Nanobody design against an AcrR family transcriptional regulator from Herbiconiux

The target is an AcrR family transcriptional regulator from Herbiconiux; the sequence used may be only one domain of it: MPIQPIARVQNDVGAELRGIALQMFAENGYAGTSLQQIADAAGYSKSSVLYHFGSKESLFDAALRPAVEQLSLFLDSIVEKLMADDRRDGFVTEFIDLLLEHRLAAHIIINQGQTLSDIVVIDEARGLIDRIGESFMVGLPTPAQRIRLGVALAGAAYVMVASRPSVAEIEDVDEVREALIDVVTELITPLTR

The starting binder is a nanobody, with residues numbered sequentially along the chain: QVQLVESGGGLVQAGGSLRLSCAASGFNLSKYASRWYRQAPGKEREWVAAILSIGDKTYYADSVKGRFTISRDNAKNTVYLQMNSLKPEDTAVYYCNVFRALGFVIYYEYWGQGTQVTVSA

Nothing here was measured: the structures are computed models, and the effect of each sequence change was inferred from how a structure prediction model scored the interface.

Round 1 combined L52N + Y107V. In the starting design, the reference for this round, Leu52 in CDR2 packed against the target's Glu134, and Tyr107 in CDR3 lay against the target's Met137. The double mutant ranked far lower and is expected to reduce affinity strongly, so the starting design stayed the reference. The model no longer placed the binder with any confidence, so there are no reliable new contacts to read. Both mutations cut back hydrophobic surface, one by adding a polar amide and the other by removing an aromatic ring, which may be why the binding mode was lost. The round cannot say which mattered more.

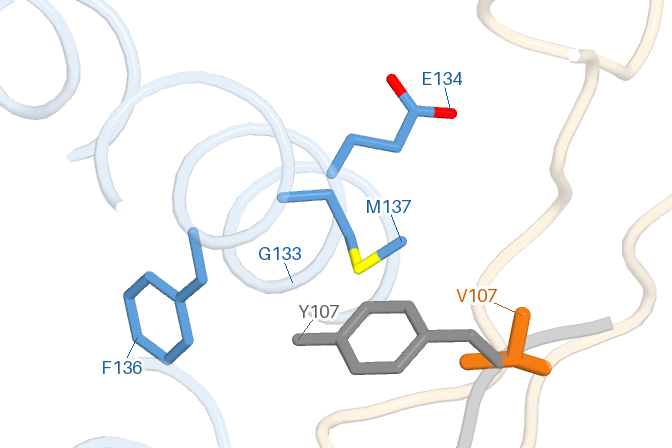
Close-up of Y107V laid onto the earlier design's pose, with the old side chain in gray, the new one in orange and the target's Gly133, Glu134, Phe136 and Met137 in blue. Each close-up shows one of several predicted models, with close polar atoms joined by dashes; the text follows the consensus of the predictions, so the two can differ.

Round 2 tested F99Y alone. Phe99, in CDR3, packed on the target's Glu134, Met137 and Val138. The change ranked higher and is expected to enhance affinity, so F99Y was carried forward into a new reference. In the model, Tyr99 kept its packing on Glu134 and Met137, gave up Val138, and gained a side-chain hydrogen bond to the backbone of Glu134. The likely reason is that tyrosine keeps the aromatic ring while adding a polar group that can bond with the target.

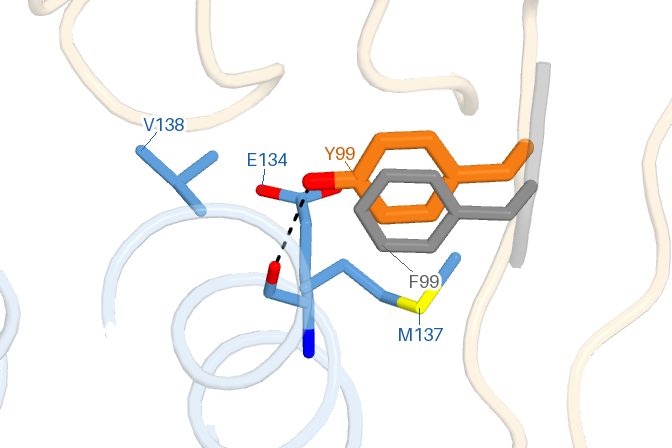
Close-up of F99Y with the target's Glu134, Met137 and Val138.

Round 3 paired Y59A + F104Y. Tyr59, in CDR2, packed on the target's Val79 and Val138. Phe104, in CDR3, was buried among Ile129, Ile132, Phe136, Gly150, Leu153 and Ala154 of the target. The pair ranked lower than the reference, with reduced affinity expected, and was dropped. The modelled pose shifted: Ala59 reached only Met83, Tyr104 kept Gly150 but otherwise met only Met137, and the hydrogen bond from the binder's Lys57 side chain to the backbone of Asp76 disappeared. A polar hydroxyl probably fits poorly in so greasy a pocket, though the loss of bulk at position 59 may have contributed as much.

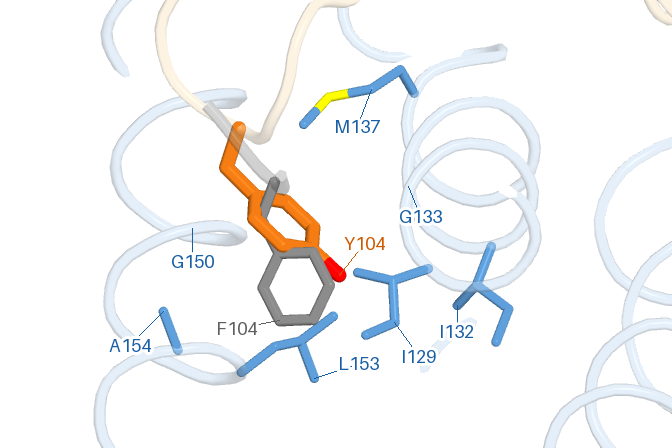
Close-up of F104Y with the target's Ile129, Ile132, Gly133, Met137, Gly150, Leu153 and Ala154.

Round 4 joined Y32Q + E109D. Both residues sat at the edge of the interface: Tyr32 in CDR1 only grazed the target's Glu134, and Glu109 in CDR3 made slight contact with Met137. Even so, affinity is expected to be strongly reduced; the pair ranked far lower, and the reference stood. Gln32 still only grazed Glu134, while Asp109 formed a salt bridge with the target's Arg146. Elsewhere, Leu52 lost its packing on Glu134, Tyr59 lost Val138, and Lys57 lost its hydrogen bond to Asp76. Those losses fit the direction of the result, but the contacts do not explain why two peripheral changes should cost so much.

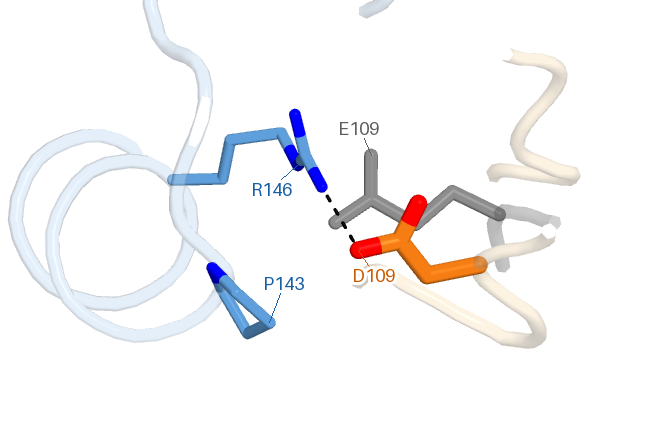
Close-up of E109D, with the old binder laid onto the new pose, and the target's Pro143 and Arg146.

Round 5 tried Y99F + L102Y. The first mutation restored the original phenylalanine at a position where Tyr99 hydrogen-bonded to the backbone of Glu134 and packed on Glu134 and Met137. Leu102, also in CDR3, scarcely met the target's Asp130. Predicted affinity was about unchanged, and the reference was kept. Phe99 lost the hydrogen bond but regained packing on Val138, and Tyr102 met Asp130 no better than leucine had. One contact may have made up for the other at position 99, although a small effect from L102Y could be hidden in the total.

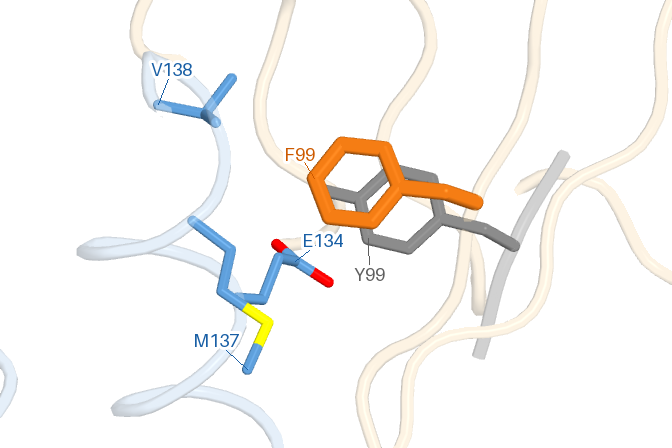
Close-up of Y99F, from the pair with L102Y, with the target's Glu134, Met137 and Val138.

Round 6 put Y99F together with I54G. Ile54, in CDR2, packed on the target's Arg131, and Tyr99 made the contacts just described. Again the design ranked level with the reference, which was retained. Gly54 had no lasting contact with the target, Phe99 once more exchanged the hydrogen bond for packing on Val138, and Leu52 picked up Val138 as well. Ile54 may have been contributing little, since removing its whole side chain cost nothing visible, but the paired mutation leaves that uncertain.

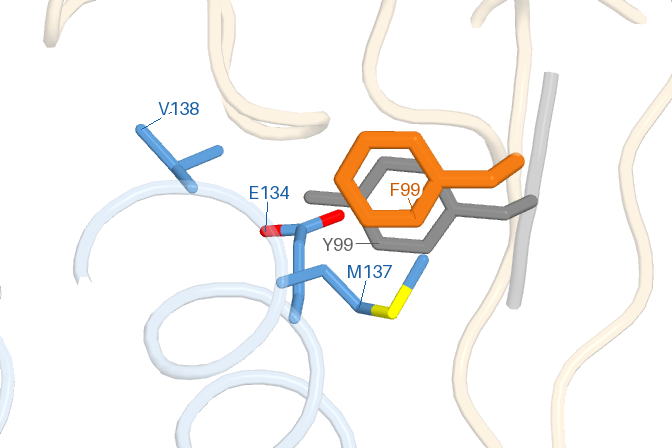
Close-up of Y99F, from the pair with I54G, with the target's Glu134, Met137 and Val138.

Round 7 changed two neighbors in CDR2, L52F + S53F. Leu52 packed on the target's Glu134, while Ser53 held the same residue with two hydrogen bonds, one from its backbone and one from its side chain. This pair ranked far lower, with a large predicted loss of affinity, and was not kept. Phe52 spread over Val79, Ser135 and Val138, and Phe53 packed on Arg131, but both of Ser53's bonds to Glu134 were gone. Phenylalanine has no polar side-chain group to replace serine's, so the added hydrophobic contact probably did not repay what was lost.

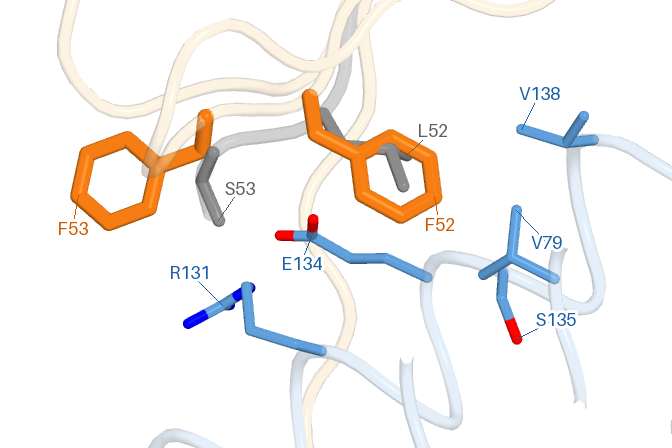
Close-up of L52F + S53F with the target's Val79, Arg131, Glu134, Ser135 and Val138.

Round 8 made the single change F104I, in the pocket where Phe104 touched Ile129, Ile132, Phe136, Gly150, Leu153 and Ala154. The prediction barely moved, and the reference did not change. Ile104 kept packing only on Ile132 and Phe136. Isoleucine is smaller but still hydrophobic, which may be why the pocket tolerated it despite the shorter list of contacts.

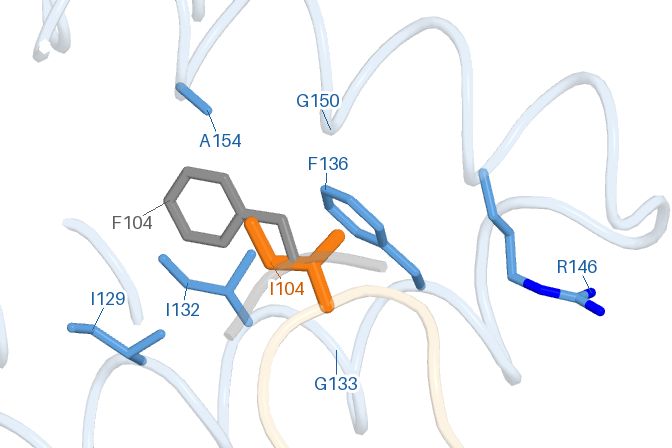
Close-up of F104I with the target's Ile129, Ile132, Gly133, Phe136, Arg146, Gly150 and Ala154.

Round 9 combined G55K + Y107W. Gly55, in CDR2, had no steady contact with the target. Tyr107 packed on Gly133 and Met137, and its side chain hydrogen-bonded to the backbone of Gly133. The pair ranked higher and is expected to enhance affinity, so both mutations entered the reference. Trp107 now packed on the target's Arg146 and Ile147, while Lys55 still had no steady partner. The larger aromatic surface of tryptophan is a plausible source of the gain, but the two mutations were never separated.

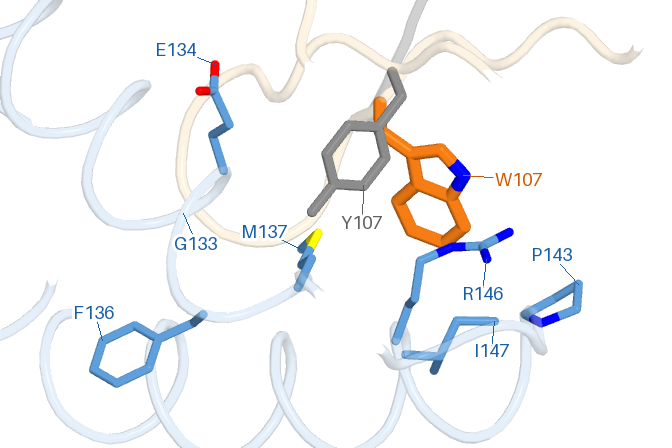
Close-up of Y107W with the target's Gly133, Glu134, Phe136, Met137, Pro143, Arg146 and Ile147.

Round 10 returned to position 54 with I54F alone. In the current reference, Ile54 packed on the target's Leu75 and Arg131. The mutant ranked higher, with improved affinity expected, and became the reference. Phe54 kept both contacts and added Val79 and Glu134. Its larger hydrophobic side chain probably covers more of this patch than isoleucine could.

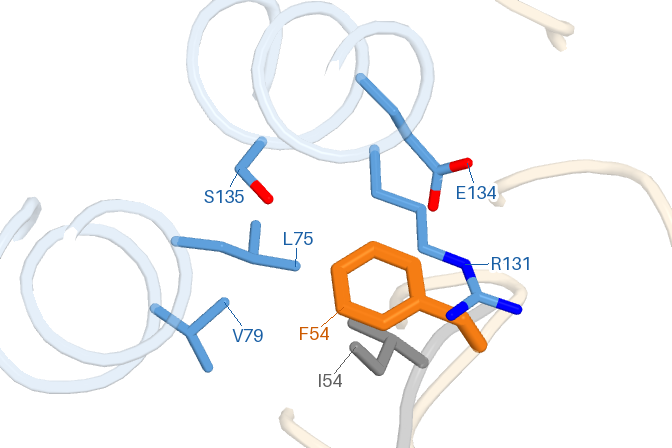
Close-up of I54F with the target's Leu75, Val79, Arg131, Glu134 and Ser135.

Round 11 tested F104L. By now Phe104 packed on the target's Phe95, Ile129, Ile132, Gly133, Leu153 and Ala154. The mutant came out about even with the reference, which stayed in place. Leu104 kept Ile129, Leu153 and Ala154. As with isoleucine, a smaller hydrophobic side chain seems to be acceptable here.

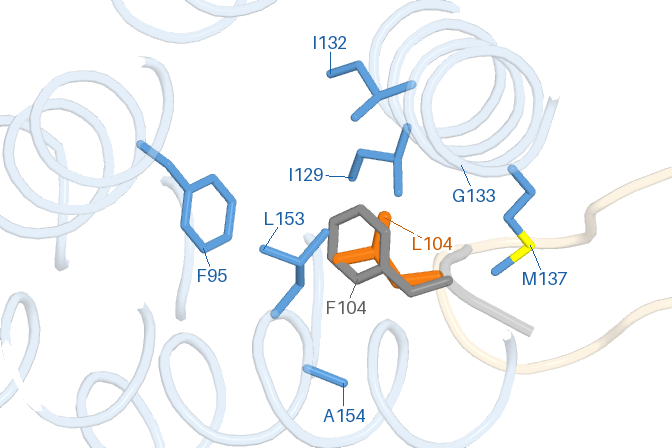
Close-up of F104L with the target's Phe95, Ile129, Ile132, Gly133, Met137, Leu153 and Ala154.

Round 12 brought in two charges, Y59K + Y99D. Tyr59 packed on the target's Met83 and Val138, and its side chain hydrogen-bonded to the backbone of Val79. Tyr99 packed on Glu134 and Met137 and hydrogen-bonded to the backbone of Glu134. The pair is expected to reduce affinity severely; it ranked far lower and was discarded. Lys59 found a salt bridge with Asp86 and a hydrogen bond to the backbone of Leu82, but Asp99 was left with only a slight touch on Met137. An acidic side chain near the target's Glu134 would likely be repelled, and Lys59's new bonds did not rescue the design.

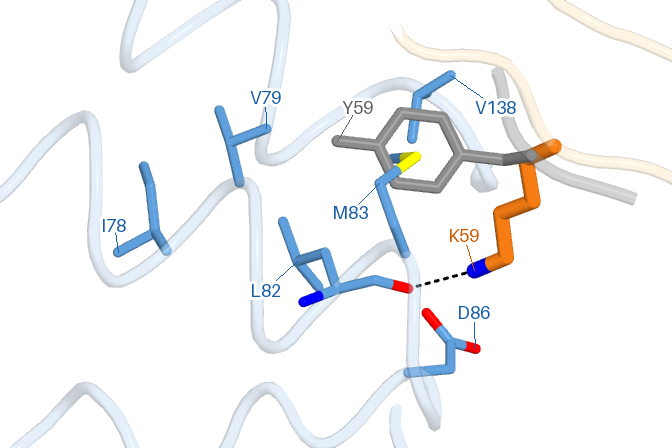
Close-up of Y59K with the target's Ile78, Val79, Leu82, Met83, Asp86 and Val138.

Round 13 made N28T in CDR1, where Asn28 had no steady contact with the target. The ranking was essentially unchanged, and the reference was kept. Thr28 made no steady contact either, which fits a position away from the interface.

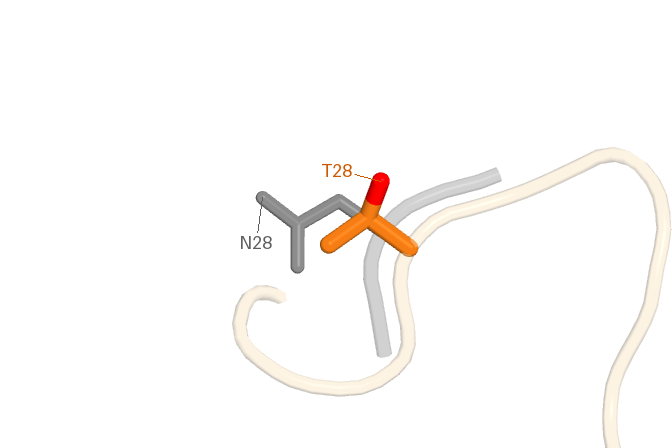
Close-up of N28T, where no target residue is close enough to be drawn.

Round 14 made S30A, also in CDR1 and also without a steady target contact beforehand. Predicted affinity again stayed about level, and the mutation was not adopted. Ala30 remained clear of the target. The model showed a few extra contacts from Arg35 and Trp47, but they brought no visible benefit.

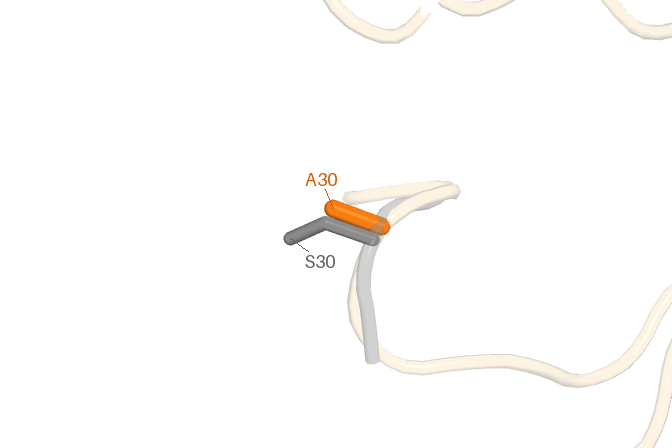
Close-up of S30A, where no target residue is close enough to be drawn.

Round 15 paired R35E + L102R. Arg35, in CDR1, hydrogen-bonded through its side chain to the backbone of the target's Met137, but sat close to Arg146, which has the same charge. Leu102 hardly touched Asp130. The pair ranked higher, is expected to enhance affinity, and was carried forward. Glu35 hydrogen-bonded to the backbone of Gly139 instead, and Arg102 still only brushed Asp130. Relief of the repulsion between two arginines is a reasonable explanation, though L102R may have helped.

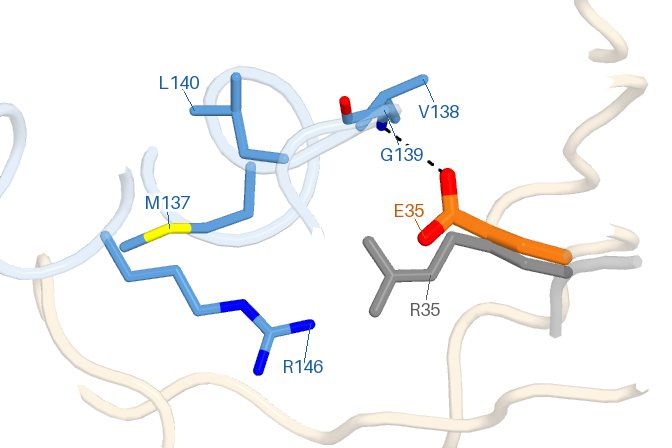
Close-up of R35E with the target's Met137, Val138, Gly139, Leu140 and Arg146.

The round 15 design was the best overall, predicted to bind far better than the start, and carries R35E + I54F + G55K + F99Y + L102R + Y107W: QVQLVESGGGLVQAGGSLRLSCAASGFNLSKYASEWYRQAPGKEREWVAAILSFKDKTYYADSVKGRFTISRDNAKNTVYLQMNSLKPEDTAVYYCNVYRARGFVIWYEYWGQGTQVTVSA

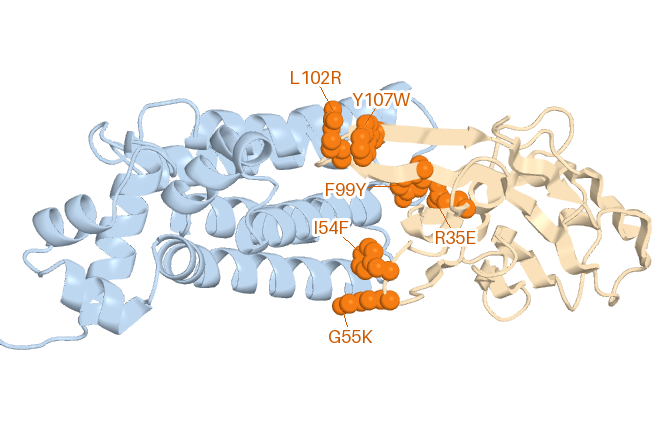
The whole final complex, with the target in pale blue, the binder in pale orange, and the side chains that differ from the start as orange spheres.

Taken together, the predictions favor a binder that covers the target's hydrophobic surface with large side chains and meets its charges with opposite ones. Position 104 wants a purely hydrophobic side chain: phenylalanine, isoleucine and leucine ranked alike, while tyrosine appeared only in a pair that ranked lower. Position 54 favors phenylalanine, tested alone, over Leu75, Val79, Arg131 and Glu134. Position 99 wants an aromatic residue; tyrosine won when tested alone, but the return to phenylalanine cost little in two pairs, so its advantage looks modest. Position 107 seems to favor a broad aromatic such as tryptophan, and Tyr59 looks worth keeping, though both were tested only in pairs.

Around Glu134, the predictions favor keeping Leu52 and the hydrogen-bonding Ser53, and avoiding an acid at position 99. Near Arg146, an acidic residue looks better than a basic one: Glu35 replaced an arginine there, and in the final model Glu109 forms a salt bridge with Arg146. Lys55 likewise ends up paired with Asp76. A new salt bridge alone is no guarantee, however, since the pairs containing E109D and Y59K each gained one and still ranked far lower. Positions 28 and 30 lie away from the target, and changing them offered nothing.